# Reading a minibinder's interface with an mRNA interferase

The starting design is a 94-residue helical minibinder that sits with its second and third helices against the target, an mRNA interferase from Candidatus Nomurabacteria.

Target sequence: MLQKDIYWANLNPTKGKEQKGKRPVVIISGNTMNRNLGVFIICPISSKIKNYAGCVKLEKNKTNNLTENSEIITFQIRTIAKERMIKKIGEITEEQLKEIFYSLNEVLYY

Starting design: GFDYEREFRRIEREFRSAIRNNAFNRRSGTAVARSLAPLFDRLRQYLAEGGVSKAREVRSVLRRAARLAFEISDAVVVWVAEQERRRRAGLPPR

Backbone model:
């Protein structure tokens, strides 16, 4: 599991909440943490595009392997335990990773 | 109700104590980072359900929890570098 990977992950195990438990996420933690801890830093991905500040557009393509155009919701950043990660879907680009960090800087520190 | 600030402070103290006591390593770093996950779950759920009365507190805690997560990541980089230095010098792992 590497930085920029997109995984299906179980974000909320609350029963009775369909799909709230499983979402695509992008790993944004550095690979030193990824290799050495059993926890990742991630941002969720949603196909429900709202264009809020703190969202990064993610057009579906063969690299990210998403089924719908989506956005990365940077203000929903969180840690997630390794066992919550289900299956690799695809990857984002380095440029998109930079956009995520730019967005995080605007949302988290201002 | 759930006390987001108190839970964050508890986790932050655990991290700071590990750093201050030179006890940060793979195991303690994993433990602290794991402790953040349920806090993020509650923060996210509060905002997703349209909560308003504690929204300012929840957003403030979210920002600080995210910062702490990256501080943990930075601490891992430092710890790994130290293990590499010790290995090259023939010293036992820390």
């Amino acid at each position: 599991m590497l930085q920029k990977d997109i995984y299906w992950a179980n974000l909320n195990p609350t029963k009775g909440k369909e799909q709230k438990g499983k979402r695509p996420v992008v790993i944004i933690s550095g690979n030193t943490m990824n290799r050495n801890l059993g926890v990742f830093i991630i941002c969720p991905i949603s196909s429900k595009i709202k264009n809020y500040a703190g969202c990064v557009k993610l057009e579906k393509n063969k690299t990210n392997n998403l089924t719908e155009n989506s956005e990365i919701i940077t203000f929903q950043i969180r840690t997630i335990a390794k066992e919550r990660m289900i299956k690799k879907i695809g990857e984002i680009t380095e440029e998109q990773l930079k956009e995520i960090f730019y967005s995080l800087n605007e949302v988290l520190y201002y | 109700g759930f006390d987001y600030e108190r839970e964050f402070r508890r986790i932050e103290r655990e991290f700071r104590s590990a750093i201050r006591n030179n006890a940060f390593n793979r195991r303690s770093g994993t433990a602290v980072a794991r402790s953040l996950a349920p806090l993020f779950d509650r923060l996210r759920q509060y905002l997703a359900e349209g909560g308003v009365s504690k929204a300012r507190e929840v957003r403030s805690v979210l920002r600080r929890a995210a910062r702490l997560a990256f501080e943990i990541s930075d601490a891992v980089v430092v710890w790994v570098a130290e293990q590499e230095r010790r290995r090259r010098a023939g010293l036992p792992p820390r």

The binder's helix 2 runs past the target's V39 and its Q76–T79 stretch, with salt bridges from binder R34 to target E83 and from binder D41 to target R78. Helix 3 covers a largely nonpolar surface that includes the target's M33, I41, I77, F101 and L108.

Every structure and binding outcome here comes from prediction, and nothing was measured. Each variant is compared with the parent sequence, the best design up to that point, and every edit is in the binder.

## 1. R67W

Does R67W improve recognition of the target? No, predicted recognition worsens. R67, in helix 3, only grazes the target's L108 and Y109, and tryptophan finds no lasting contact. Binder L62 reaches target L108, but A66 loses it, and helix 2 gives up contacts with target Q76 and T79. The bulky ring may unsettle the fit, and the parent stays.

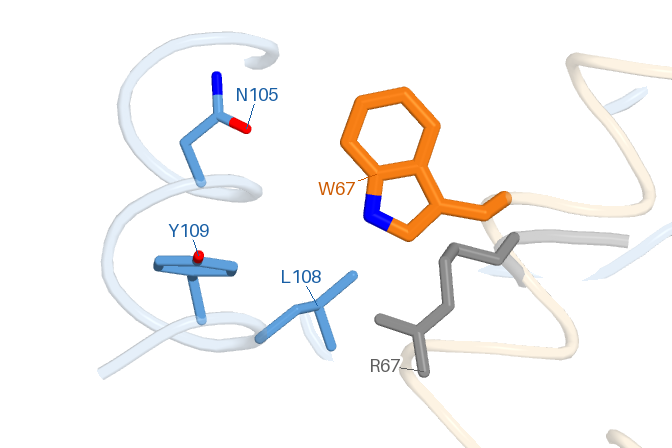
R67W near the target's N105, L108 and Y109, with the old side chain gray, the new one orange and target residues blue. Only one of the repeated predictions is pictured each time, with dashes for its possible hydrogen bonds; the description keeps to bonds found in a majority of the models.

## 2. V77L

What is the expected outcome of V77L? Binding is likely impaired, so valine stays. Either side chain rests against the target's T32 from helix 3, while binder R44 loses its hydrogen bond to target Q76. Leucine's extra length finds no new partner, though the contacts do not clearly explain the decline.

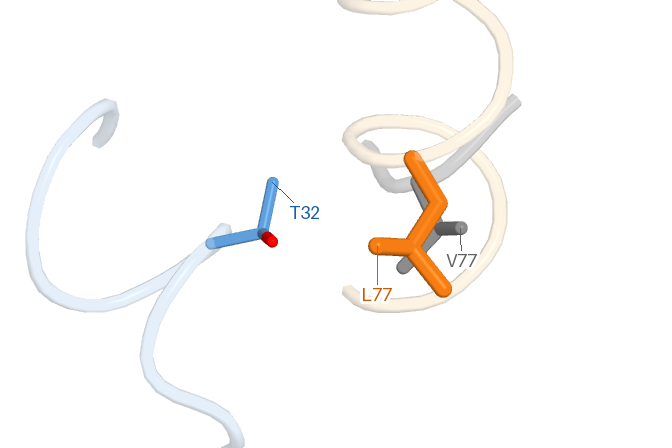
V77L beside the target's T32.

## 3. F70K

Would the binder bind better or worse after F70K? Far worse, the prediction says. F70 nestles among the target's I28, I41, I77, F101 and L104, whereas lysine merely brushes I41. Placing a charge among such greasy side chains is probably costly, and the edit is dropped.

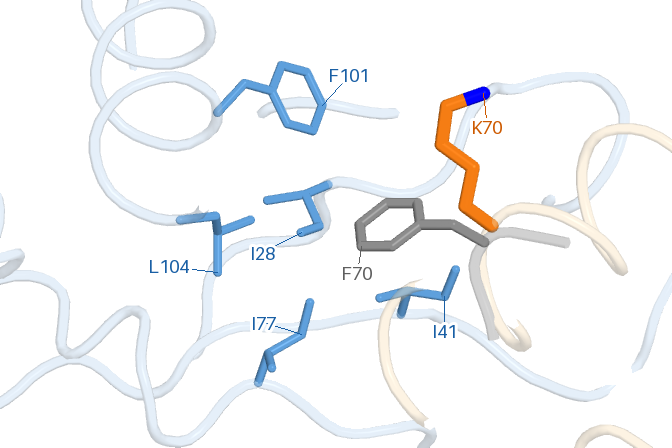
F70K among the target's I28, I41, I77, F101 and L104.

## 4. G29R

Is binding preserved, improved or reduced following G29R? Predicted binding is sharply reduced. G29, in helix 2, lies just within reach of the target's L37, and with arginine the binder cannot be placed reliably. There may be no room for a long side chain, but no trustworthy structure shows this. Glycine stays.

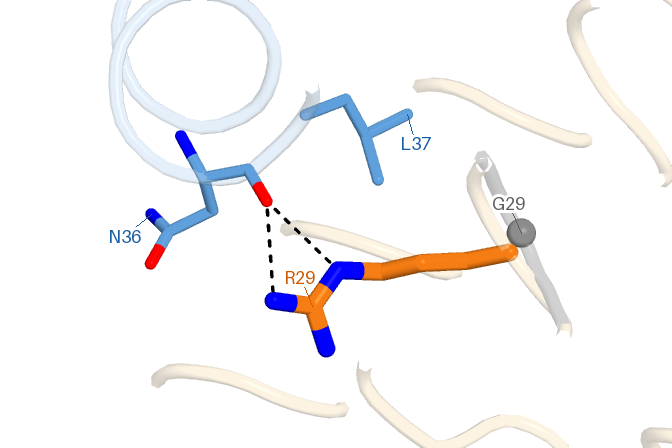
G29R near the target's N36 and L37.

## 5. T30I

Does T30I improve recognition? Yes, predicted recognition improves. Threonine in helix 2 skims the target's N36–V39 stretch, while isoleucine settles against L37. Trading a hydroxyl for hydrocarbon plausibly suits that leucine.

Binder A33 also reaches target L37, D41 adds a salt bridge to target R84, and R44 bonds to the target's F75 backbone. Some contacts between binder R26 and target N36 go, as does A33's backbone bond to target T79. T30I joins the parent sequence.

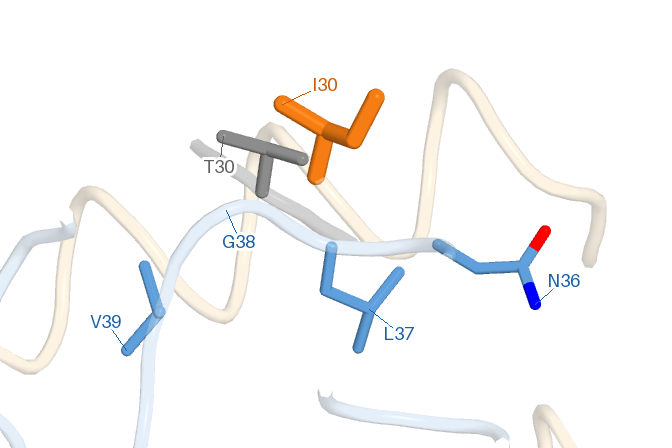
T30I beside the target's N36, L37, G38 and V39.

## 6. R44Y

How is R44Y expected to compare with this new parent? Binding is likely improved. Both residues hydrogen-bond from helix 2 to the target's F75–I77 backbone, but tyrosine extends the packing from Q76 to I77 and R78. It also removes a positive charge that lay near target R78 in the starting design, and either effect could help. Elsewhere, binder A37 and R63 gain hydrogen bonds to target T79 and V107, respectively. R44Y is carried forward alongside T30I.

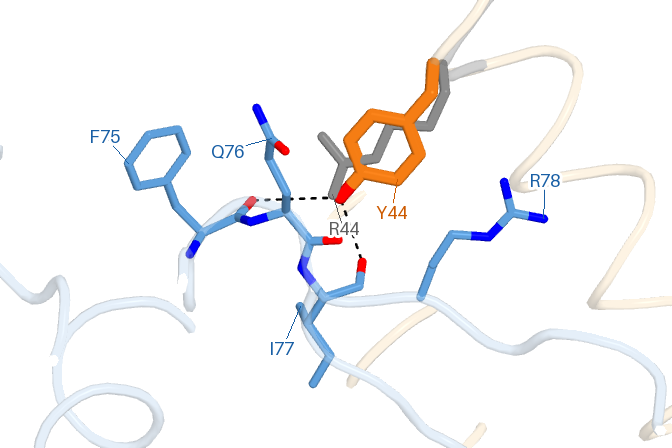
R44Y against the target's F75, Q76, I77 and R78.

## 7. R34N

Would binding be better or worse after R34N? Neither, it is predicted to be similar. R34 leans on the target's V39 and pairs with E83, while the shorter, neutral asparagine keeps only a faint touch on V39. The salt bridge seems dispensable, perhaps because water competes for those charges. With no gain, the parent stays.

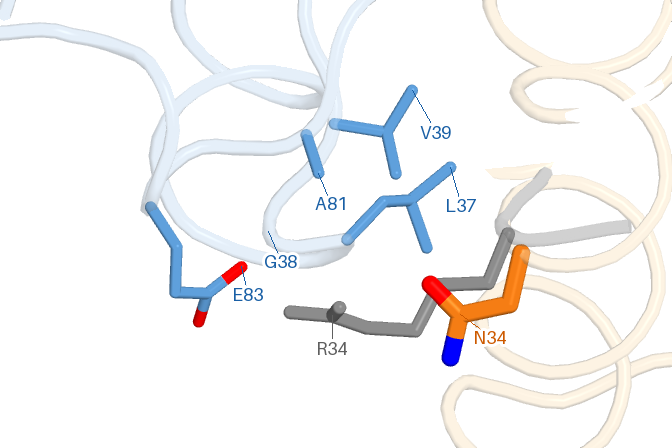
R34N near the target's V39, A81 and E83.

## 8. S73M

Does S73M preserve, improve or reduce binding? Predicted binding is preserved. Serine in helix 3 contacts the target's M33, and flexible methionine reaches S29 and I41 as well. There appears to be room here, but filling it brings no advantage, so serine stays.

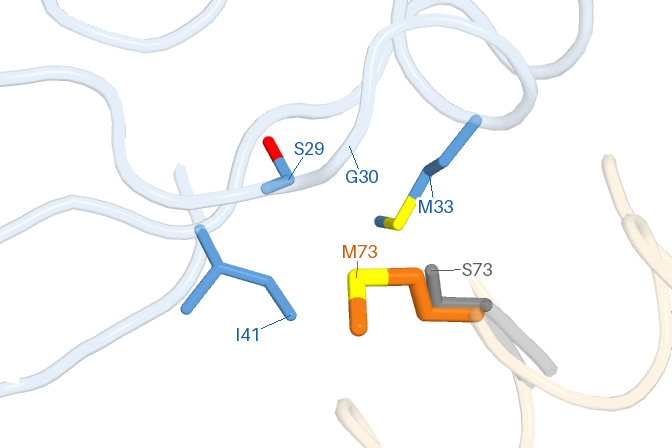
S73M among the target's S29, G30, M33 and I41.

## 9. V80T

Does V80T improve recognition? No, modelled recognition is unaffected. Threonine has much the same branched shape as valine and keeps the helix 3 contact with target T32. That partly polar neighbor seems to accept a hydroxyl, and the parent is unchanged.

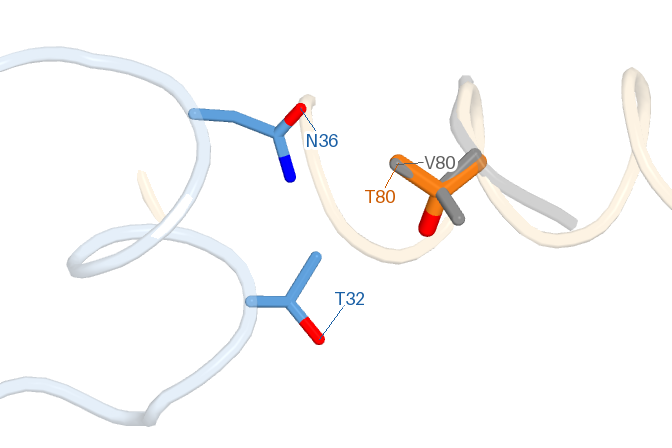
V80T near the target's T32 and N36.

## 10. R63Q

What outcome is expected for R63Q? Binding is likely comparable. From helix 3, arginine hydrogen-bonds to the backbone of target V107 and L108. Glutamine keeps the V107 bond and lies against L108, suggesting that a neutral donor can serve as well. R63 remains.

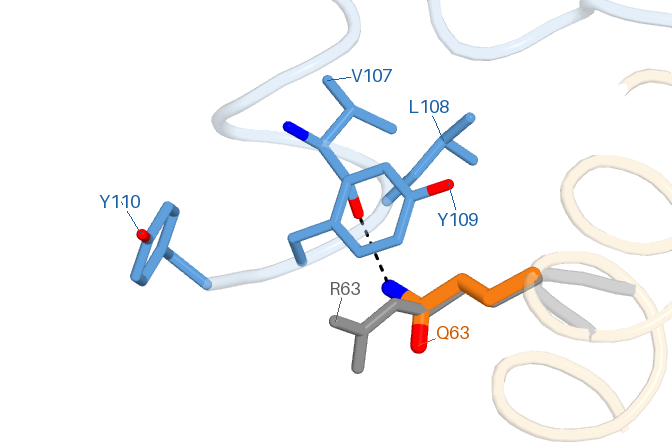
R63Q beside the target's V107, L108, Y109 and Y110.

## 11. Y44F

Would the binder do better or worse with Y44F? Neither, by prediction. Without the hydroxyl, the hydrogen bonds to the target's backbone vanish, yet the ring still covers Q76, I77 and R78. Binder D41 loses its salt bridge to target R78, while A37 gains contact with target I80. The earlier benefit of tyrosine therefore probably comes from its ring or from shedding the charge. Y44 is retained.

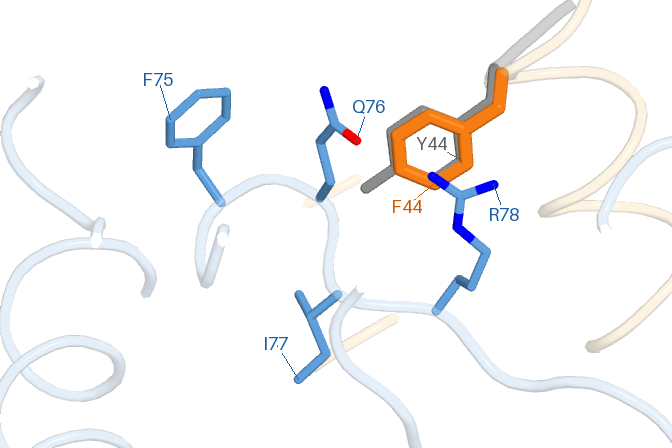
Y44F against the target's F75, Q76, I77 and R78.

## 12. F8Y

Is binding preserved, improved or reduced by F8Y? It is preserved in the prediction. Position 8 lies in helix 1, where neither ring has lasting contact with the target, so the added hydroxyl presumably has nothing to engage. The parent stays.

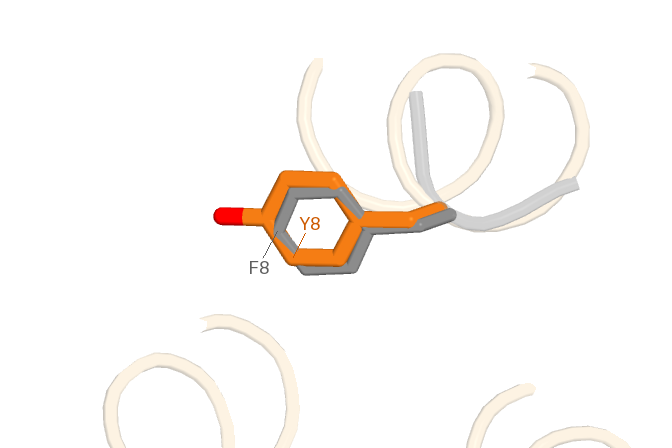
F8Y, with no target residue close enough to be drawn.

## 13. A33V

Does A33V improve recognition? No, computed recognition worsens. Valine meets the same target residues as alanine, L37 and V39, while binder Y44 loses its bond to the target's F75 backbone. A branched side chain may crowd this spot, and it also suits a helix less well. Alanine is kept.

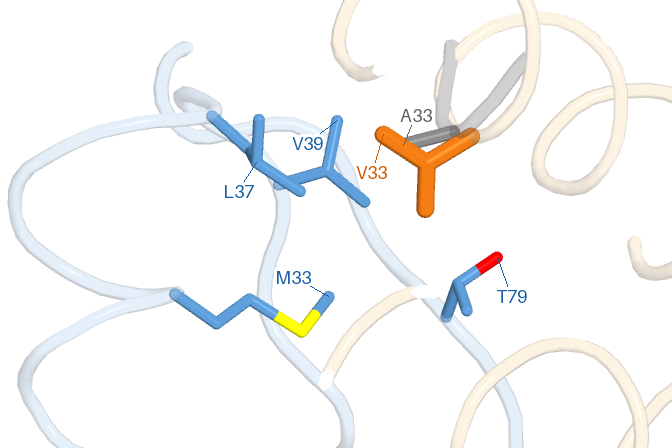
A33V among the target's M33, L37, V39 and T79.

## 14. F70S

What is expected of F70S? Binding is likely to be severely impaired. In this parent, F70 contacts the target's I41, I77, F101 and L108, whereas serine hardly reaches I41. Binder R63 and R67 also lose contacts with target L108. A small polar residue probably leaves the hydrophobic patch unfilled, and the edit is discarded.

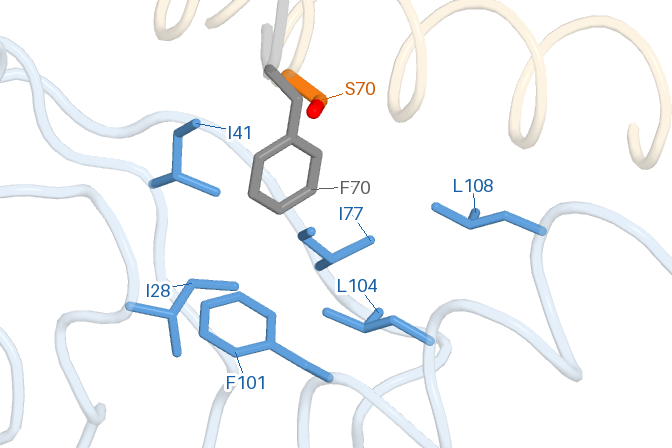
F70S among the target's I41, I77, F101 and L108.

## 15. V80L

Would binding be better or worse after V80L? Neither, it should be similar in the model. Leucine keeps valine's contact with target T32. Elsewhere, binder R63 loses its bonds to the target's backbone and A37 gains target I80. Position 80 seems tolerant of modest changes in size and polarity, and valine stays.

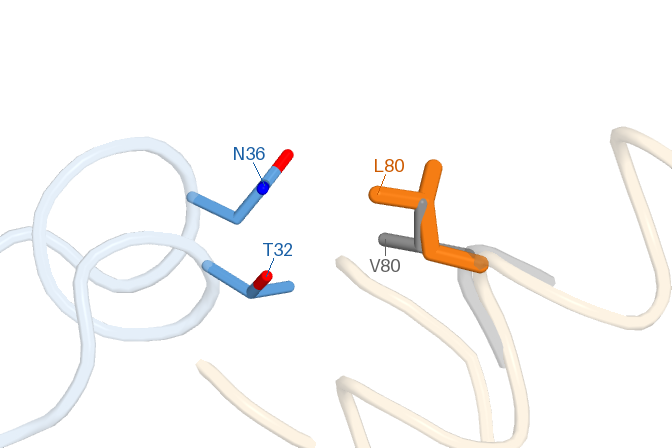
V80L near the target's T32 and N36.

## 16. R67V

Is binding preserved, improved or reduced following R67V? Predicted binding is preserved. In this parent, R67 lies against target L108 and Y109 and hydrogen-bonds to the L108 backbone. Valine keeps the packing without the bond. Tryptophan's earlier setback thus more likely reflects bulk than lost charge, although the parents differ. R67 remains.

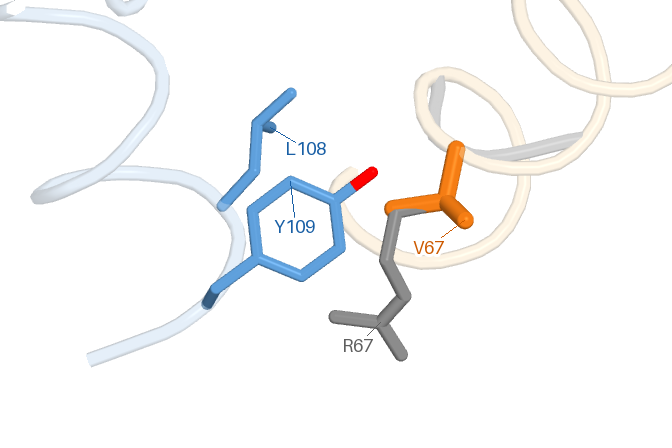
R67V beside the target's L108 and Y109.

## 17. F70L

Does F70L improve recognition? No, predicted recognition is about the same. Leucine makes only light contact with the target's I41, F101, L108 and Y109, in place of the ring's firmer packing, and binder R34 gains a bond to the target's G38 backbone. Contacts alone do not explain this tolerance. Set beside lysine and serine, it suggests that a sizeable hydrophobic group matters more than aromaticity. The parent is kept.

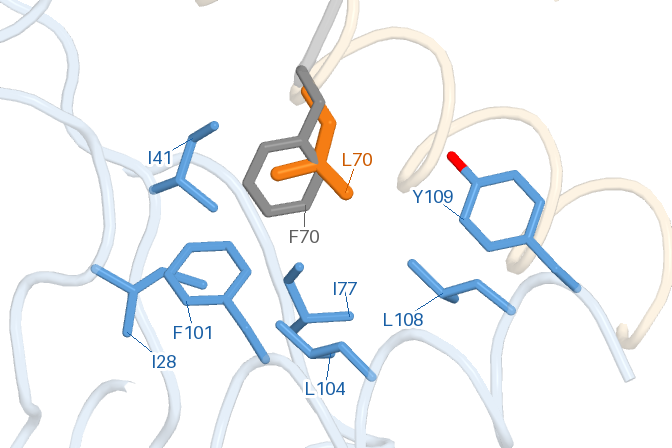
F70L among the target's I41, I77, F101, L108 and Y109.

## What this target wants from a binder

The best design overall carries T30I + R44Y. It is predicted to bind far better than the start, with a confidently modelled interface.

Final design: GFDYEREFRRIEREFRSAIRNNAFNRRSGIAVARSLAPLFDRLYQYLAEGGVSKAREVRSVLRRAARLAFEISDAVVVWVAEQERRRRAGLPPR

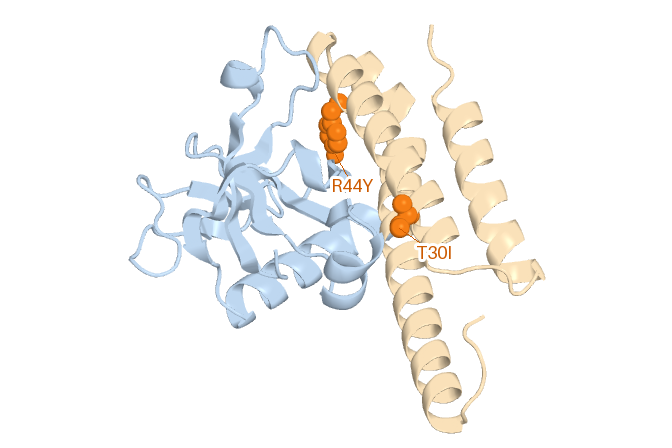
The whole final complex, with the target pale blue, the binder pale orange and the side chains that differ from the start as orange spheres.

The predictions favor an interface carried by binder positions 30, 44 and 70. Position 30 does better with nonpolar isoleucine against the target's L37. Position 44 suits an uncharged aromatic ring over target Q76–R78, with the hydroxyl optional. Position 70 needs a sizeable hydrophobe, phenylalanine or leucine, facing the patch around target I41 and F101.

Binder positions 34, 63, 73 and 80 accept the substitutions tried, as does the distant position 8, and an individual salt bridge or hydrogen bond can often be spared. The predictions weigh most heavily against lysine or serine at 70 and arginine at 29. They also favor keeping A33 and V77 over their larger replacements, and avoiding tryptophan at 67.